Researcher: The target is an NAD(P)-binding domain-containing protein from the Terrabacteria group.

Target sequence: MVSLEIQEDQMINVLVLGATGRTGRLIIDELIKQDSVQILAGLRKESDKARLAPLRKAVRSTVIDIEDEGKLQRVLHDHDIDIVVQAIRLREDIPDDALVQLEQRLRQAFPFSKEFRIVTVGGAGALRLENGQRFWETDCFPAMTLPRGAAHAKLRDYLEESSLKDSWTYLIPPPVYRPDGNRTGSYQRHSPTMAEDFFLKKEISYADFALAVADAVVKEWRGTYLISI

Starting nanobody, numbered sequentially along its chain: QVQLVESGGGLVQAGDSLRLSCAASGRTLSIINNGWFRQAPGKERERVASIDRVDDITDYADSVKGRFTISRDNAKRTLYLQMNTLKPEDTAVYYCAAQENVLTEYWGQGTQVTVSS

Folding the sequences together gives this model.
């Protein structure tokens, strides 16, 4: 009897942005396992729907332009979205505030008085080091990842310095983050600190990180966490 | 150890095409990103093209979009840059790069491309 009430009165409507990427598909496959979750996959274009075919089962999808606040507003309202999972992989040559701008557009697009949360796949560039630097500022940080690293650091600071504490989750994978790594079914959740150097030696697979993201949605995690094996 | 070696540079005239190659040797790596960068005299090194090897997504600098194509051949461990409709502004040393993870990135020594008007 509890399962019927959960399906109707306690369903969580989740929009996944970046749904057709490796991370997004892995997150969707974990969320599919949760009876309390209804999933909407955000697509950049209709032809990307075919990339969802390998999922465990079919999910609903819609085309979204993340630069169009009006389109976002329609999707969030029409599907009664409770949670956005933001798993977008940034392109090159973006402003370093691009993720903050996306966060603000998403929040502005939600209906007035709607209780919502945004769960973000973070980046290791946002880590804080003992010497006062952010990891993206170090000499060892790769040039090819630099714009994404800087953007994630700005987003982390925006979220942590804001009065938005109860409406966001920011999950940071370690620098050794393996796309083809095995799913072990476990992870460790670490609290953020001002000196996160220990985390530079950690690792995780995309599959196990996706499990942590799905748990963050279902168990309503709030704030920043560092996620490793 | 991993080594990247670029080849295929040279002197050409405006409008010509060149194909750059970047051969990897040494340990086999799980690469997450590849890229071509260039540095003209007196200028900062800039990204020309990149490929996300996780999802096979390519990205190009605006100045080369539509003219350059990045590609790869995994069997040969080789990255390519096809450069069409070359302009004098494309004159630079071209470098290839491979990223294994956020801690590890490899660079070649560079190959000169000179485009005369």
């Amino acid at each position: 009897m509890v399962s019927l009430e959960i399906q109707e009165d306690q369903m969580i409507n989740v929009l996944v942005l970046g749904a057709t990427g490796r991370t997004g598909r892995l997150i969707i496959d974990e969320l599919i396992k949760q009876d309390s979750v209804q999933i909407l996959a955000g697509l950049r274009k209709e032809s990307d729907k075919a990339r969802l075919a390998p999922l465990r089962k079919a999910v609903r999808s819609t085309v979204i332009d993340i630069e169009d606040e009006g389109k976002l507003q329609r999707v969030l309202h029409d599907h009664d979205i409770d949670i956005v999972v933001q798993a977008i992989r940034l392109r090159e040559d973006i402003p370093d505030d691009a993720l903050v701008q996306l966060e603000q557009r998403l929040r502005q697009a939600f209906p007035f008085s709607k209780e919502f949360r945004i769960v973000t796949v973070g980046g290791a560039g946002a880590l804080r080091l003992e010497n006062g630097q952010r990891f993206w500022e170090t000499d060892c940080f790769p040039a090819m990842t630099l714009p994404r690293g800087a953007a994630h650091a700005k987003l982390r600071d925006y979220l942590e310095e804001s009065s938005l504490k109860d409406s966001w989750t920011y999950l940071i994978p370690p620098p050794v983050y393996r796309p083809d790594g095995n799913r072990t079914g476990s992870y460790q959740r670490h609290s953020p600190t001002m000196a996160e150097d220990f985390f530079l030696k950690k690792e995780i697979s995309y599959a196990d990180f996706a499990l942590a993201v799905a748990d963050a949605v279902v168990k309503e995690w709030r704030g920043t966490y560092l996620i490793s094996i | 150890q991993v080594q990247l070696v670029e080849s295929g540079g040279g002197l050409v005239q405006a409008g010509d095409s060149l194909r750059l190659s970047c051969a990897a040797s040494g340990r086999t790596l799980s690469i997450i990103n590849n890229g071509w960068f260039r540095q003209a005299p007196g200028k900062e090194r800039e990204r020309v093209a990149s490929i996300d090897r996780v999802d096979d997504i390519t990205d190009y600098a605006d100045s080369v979009k539509g003219r350059f194509t990045i590609s790869r051949d995994n069997a040969k461990r080789t990255l390519y840059l096809q450069m069409n409709t070359l302009k004098p502004e494309d004159t630079a040393v071209y470098y290839c790069a491979a990223q294994e993870n956020v801690l590890t990135e490899y660079w070649g020594q560079g190959t000169q491309v000179t485009v005369s008007s």

Modeller: Every structure and binding outcome here is computed rather than measured.

Researcher: What does N33L, in the binder's CDR1, do to binding?

Modeller: It is predicted to impair binding severely. The binder's N33 hydrogen-bonds to target R89 and rests against target M144. Leucine's side chain cannot form that bond, which may matter, but the candidate has no reliable pose to confirm it. The starting design remains the parent.

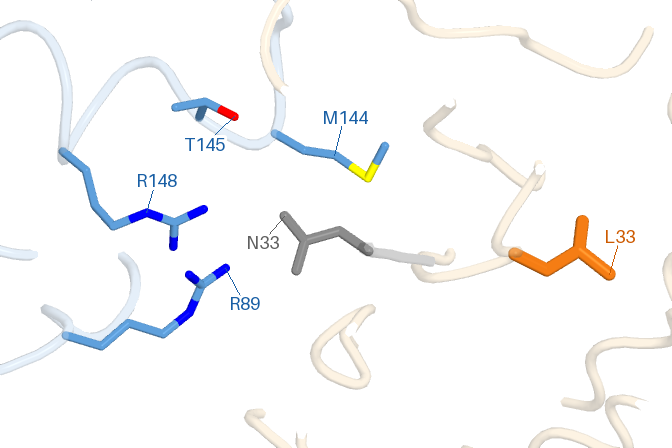
N33L overlaid on the parent's pose, with the old side chain gray, the new one orange, and target R89, M144, T145 and R148 blue. Each close-up shows one of several predicted models, with close polar atoms joined by dashes; the text follows the consensus of the predictions, so the two can differ.

Researcher: Does N33M tighten or loosen the modelled complex?

Modeller: It loosens it, though less than leucine does. Methionine also gives up the hydrogen bond to target R89, and its flexibility may make it easier to accommodate. Its placement is uncertain, so that is only an inference.

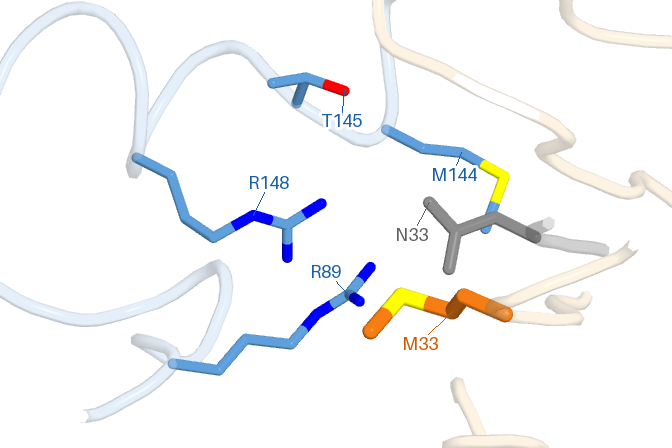
N33M beside target R89, M144, T145 and R148.

Researcher: How does D52Y, in CDR2, stack up against the parent?

Modeller: Far behind it in predicted binding. The binder's D52 lies against target R89 and forms a salt bridge with it. Tyrosine removes the negative charge and adds a bulky ring. No dependable pose emerges, but losing the charge pair is a likely cost.

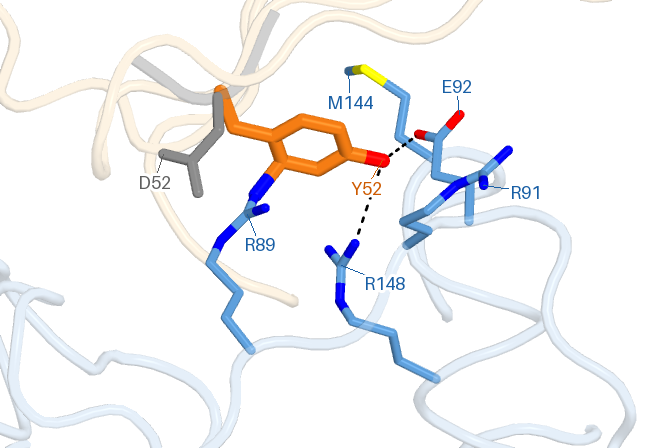
D52Y among target R89, R91, E92 and R148.

Researcher: Is the Q99I candidate, changed in CDR3, a stronger binder?

Modeller: No, it is predicted to be weaker. The binder's Q99 sits against target P142 and M144. Isoleucine might seem suited to those nonpolar neighbours, but it branches near the backbone and has less reach. Its own contacts cannot be assigned reliably.

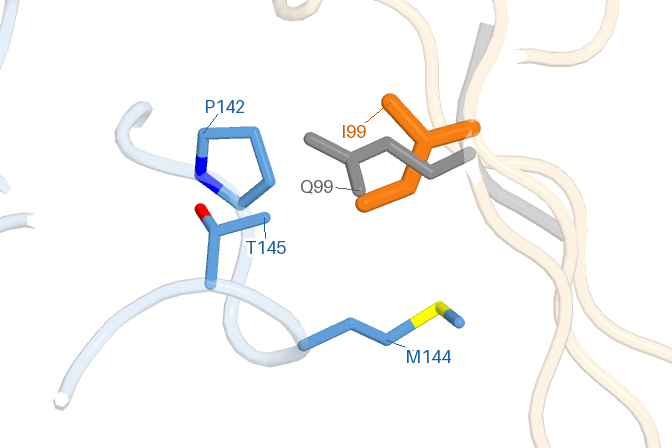
Q99I near target P142, M144 and T145.

Researcher: With Q99F, does the binder attach better than before?

Modeller: No, it is expected to attach far less well, and its pose is unresolved. Both hydrophobic replacements trail glutamine, suggesting that the space beside target P142 and M144 suits a flexible, polar-tipped side chain.

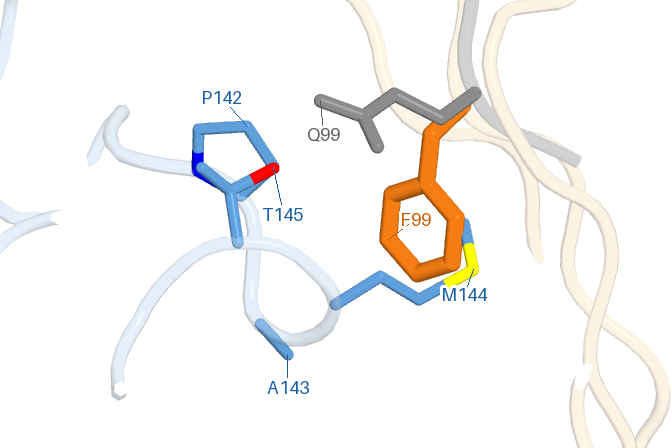
Q99F overlaid on the parent's pose near target P142, A143, M144 and T145.

Researcher: Does D55W, in CDR2, leave binding intact?

Modeller: No, predicted binding falls sharply. The binder's D55 touches target G21, hydrogen-bonds to the backbone of target R22 and forms a salt bridge with target R51. Tryptophan has no settled placement, and its large, neutral ring probably cannot stand in for the carboxylate.

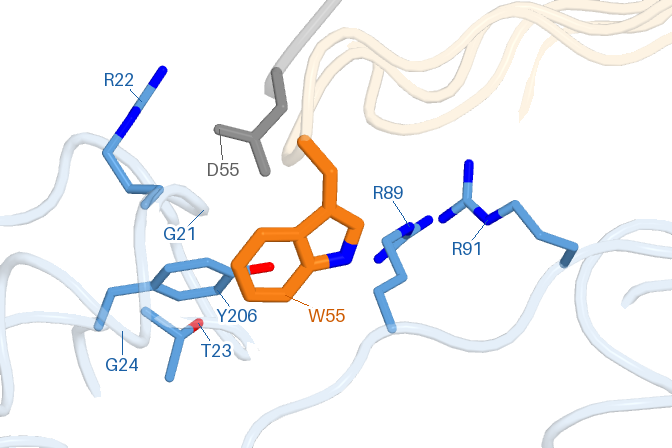
D55W overlaid on the parent's pose near target G21, R22 and R89.

Researcher: What does G35I, in CDR1, do to binding?

Modeller: It impairs computed binding. The binder's G35 only grazes target M144, so there is little direct contact to lose. Isoleucine may crowd the site or disturb the nanobody itself, but with no trustworthy pose, the contacts leave this unexplained.

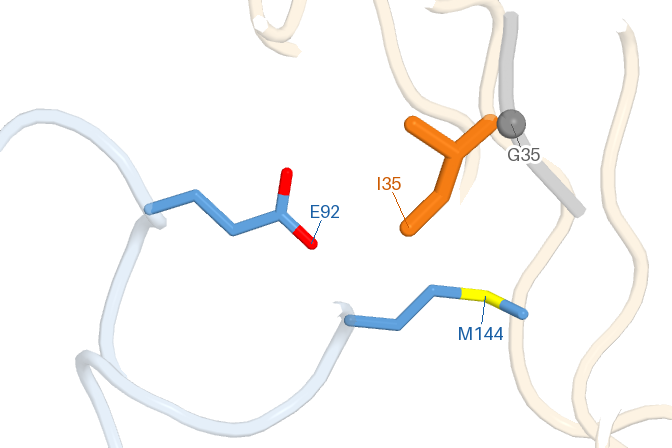
G35I with target E92 and M144.

Researcher: Does D55E tighten or loosen the modelled complex?

Modeller: It tightens it. Glutamate keeps the charge, the contact with target G21 and the hydrogen bond to the backbone of target R22. It also reaches target R89, although the salt bridge to target R51 is gone.

Elsewhere, binder D52 gains a salt bridge to target R148 and binder V54 meets target R89, while binder E105 stops packing against target A143. The extra methylene may let CDR2 settle more closely around these arginines. This candidate becomes the parent.

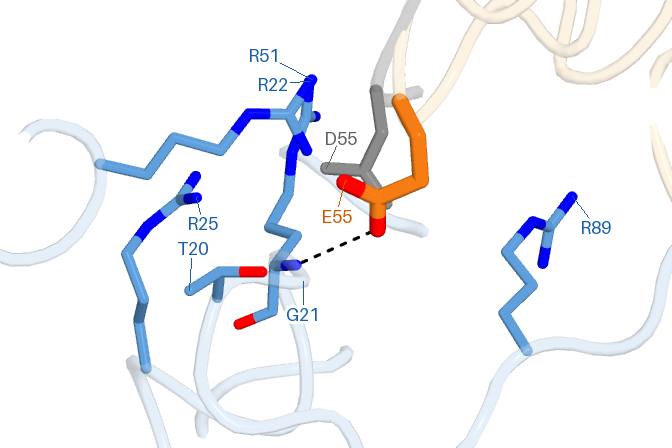
D55E among target G21, R22, R51 and R89.

Researcher: How does V54Y, in CDR2, compare with this parent?

Modeller: It is far behind in the predictions. The binder's V54 nestles among target R22, R89, P179 and Y206, and its backbone hydrogen-bonds to that R22. Tyrosine may be too large for the space, though its position is uncertain.

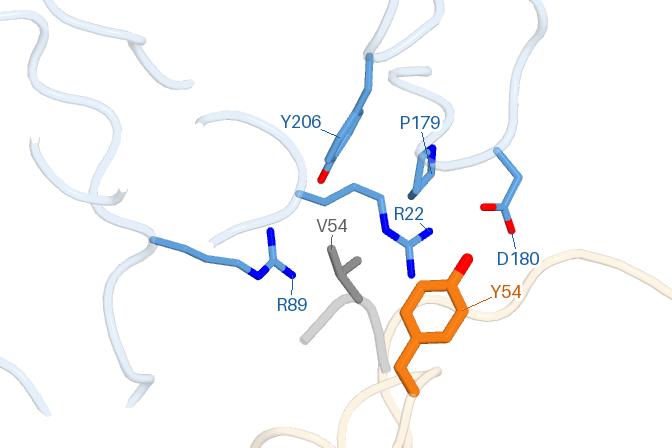
V54Y overlaid on the parent's pose near target R22, R89, P179 and Y206.

Researcher: Is the D52F candidate a stronger binder?

Modeller: No, it is predicted to be much weaker, with no reliable pose. In this parent, binder D52 pairs with both R89 and R148 of the target. Phenylalanine, like tyrosine earlier, offers no charge to balance them.

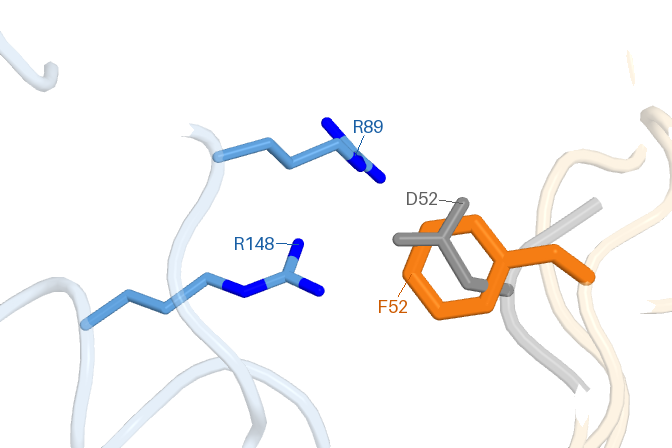
D52F overlaid on the parent's pose beside target R89 and R148.

Researcher: Does the binder attach better after D52T?

Modeller: No, it is expected to attach far less well, and again cannot be placed with confidence. Threonine is close to aspartate in size, so bulk alone seems an unlikely explanation at this position. Every replacement tried lacks the charge that pairs with the target's arginines.

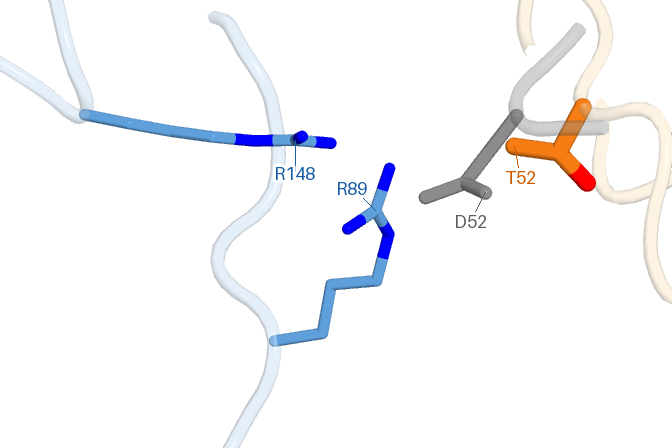
D52T overlaid on the parent's pose beside target R89 and R148.

Researcher: Does V54A leave binding intact?

Modeller: No, it badly impairs predicted binding, and the pose is unclear. Alanine could still make the backbone hydrogen bond, but would fill less of the space among target R22, R89, P179 and Y206. Together with the tyrosine result, this suggests a narrow size preference.

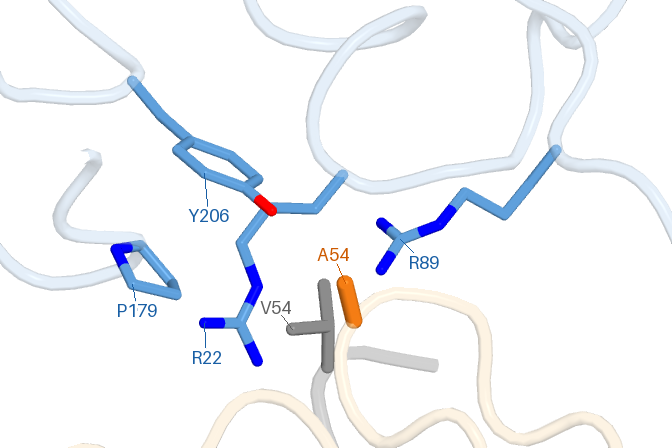
V54A among target R22, R89, P179 and Y206.

Researcher: What does N33M do to binding now that the parent carries D55E?

Modeller: It enhances predicted binding. In this parent, binder N33 touches target M144 but no longer hydrogen-bonds to target R89. Methionine keeps the contact with target M144 and adds one with target E92.

The same mutation sets the starting design back, plausibly because asparagine has a hydrogen bond to lose there. A mutation's effect can depend on the rest of the design. The parent now carries D55E and N33M.

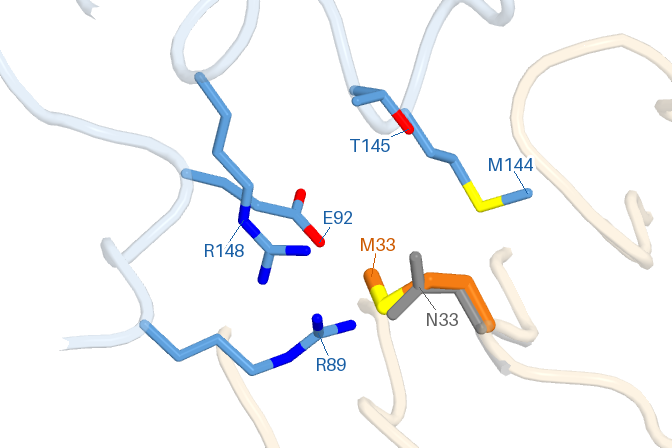
N33M with target R89, E92, M144 and R148.

Researcher: Does L103Y, in CDR3, tighten or loosen the modelled complex?

Modeller: It loosens it greatly. The binder's L103 lies against target F135 and P175. Tyrosine keeps those contacts, reaches target V176 and L200, and hydrogen-bonds to the backbone of that L200. The contacts do not explain the loss, so touching more of the target is no guarantee of improvement.

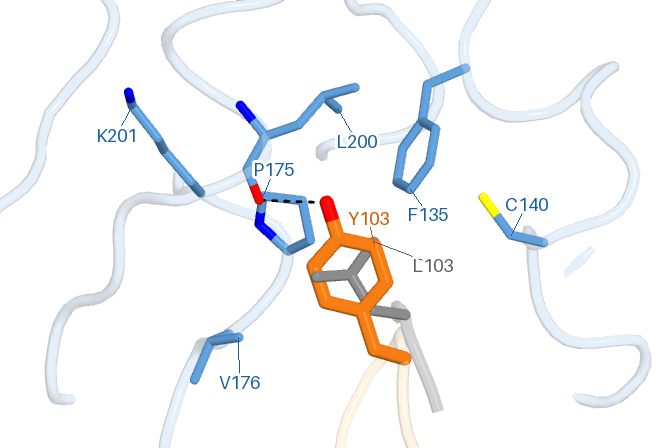
L103Y near target F135, P175, V176 and L200.

Researcher: How does I32Q, in CDR1, stack up against the parent?

Modeller: Far behind it in computed binding. The binder's I32 rests on target P179, a nonpolar side chain against a nonpolar ring. Glutamine's amide probably suits that surface poorly, though the candidate gives no dependable pose.

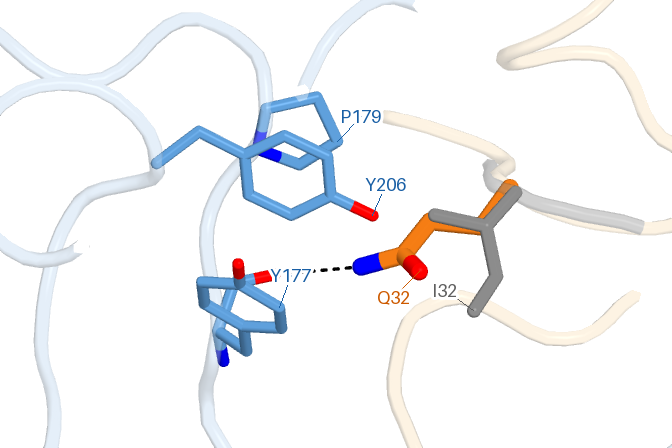
I32Q near target Y177, P179 and Y206.

Researcher: Is the L103P candidate a stronger binder?

Modeller: No, it is predicted to be far weaker, and its placement is uncertain. Proline lacks leucine's reach toward target F135 and P175. It also constrains the backbone, which could disturb the neighbouring hydrogen bond between binder V102 and target P175.

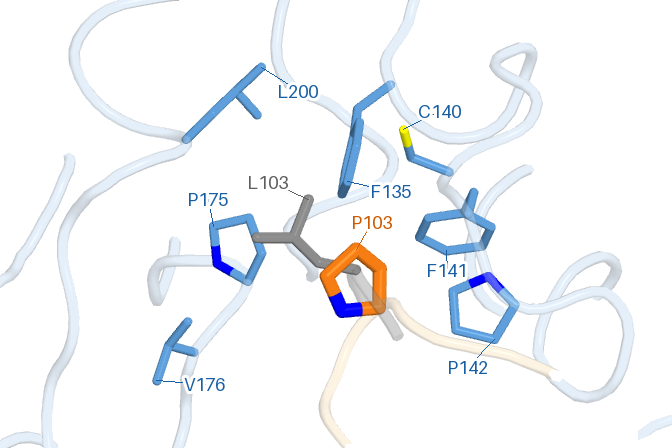
L103P with target F135, F141, P142 and P175.

Researcher: After V102L, in CDR3, does the binder attach better?

Modeller: Yes, it is predicted to attach better. In the parent, binder V102 contacts target F135, F141 and P175, with a backbone-to-backbone hydrogen bond to that proline. Leucine preserves all of this and extends to target A124, P142 and T145. It probably fills this largely hydrophobic pocket more completely, and the mutation is kept.

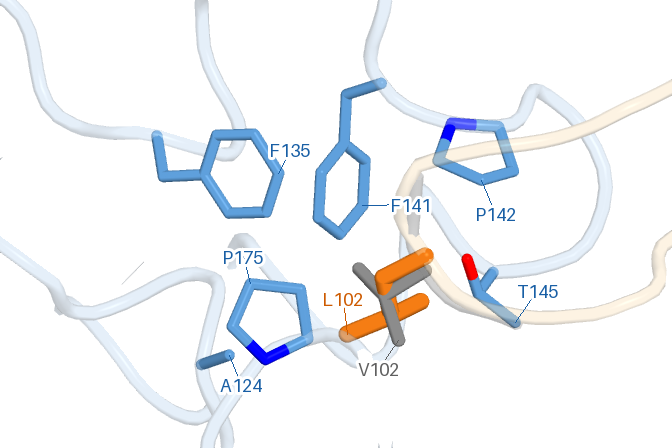
V102L among target A124, F135, F141, P142, T145 and P175.

Researcher: Which design is best overall?

Modeller: The one carrying N33M, D55E and V102L, whose predicted binding is far better than the starting design's.

Its sequence is: QVQLVESGGGLVQAGDSLRLSCAASGRTLSIIMNGWFRQAPGKERERVASIDRVEDITDYADSVKGRFTISRDNAKRTLYLQMNTLKPEDTAVYYCAAQENLLTEYWGQGTQVTVSS

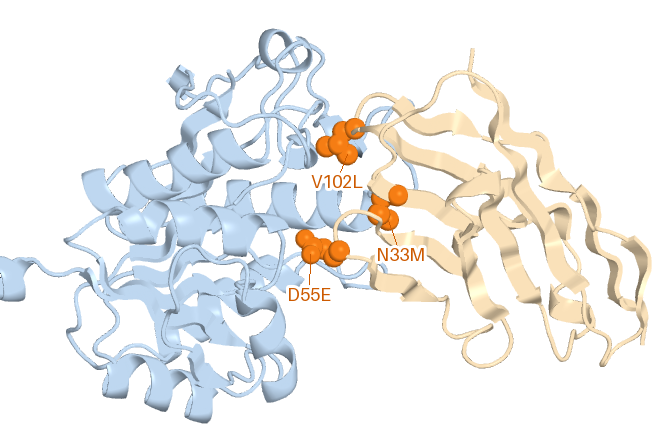
The whole final complex, with the target pale blue, the binder pale orange and the side chains changed by N33M, D55E and V102L as orange spheres.

Researcher: What does this target want from a binder?

Modeller: The predictions favor an acidic CDR2: aspartate at binder position 52 to pair with target R89 and R148, and glutamate at 55 to reach target G21, R89 and the R22 backbone. Between them, position 54 does best with valine. In CDR1, they favor nonpolar side chains, with binder I32 on target P179 and, once binder E55 is present, M33 against target E92 and M144.

In CDR3, they favor leucines at 102 and 103 against the hydrophobic surface around target F135 and P175, and glutamine at 99 beside target P142. The confidently modelled final interface also has binder E105 hydrogen-bonding to the backbone of target A143 and M144, and salt bridges from binder R47 to target E92 and binder D59 to target R91, though no candidate tests those positions.

They argue against removing the binder's charge at 52, shrinking 54, putting isoleucine at 35 or 99, glutamine at 32 or proline at 103. Every aromatic replacement tried, at 52, 54, 55, 99 and 103, fares far worse. What they favor is a modestly longer side chain that keeps most of its existing contacts and reaches a little further.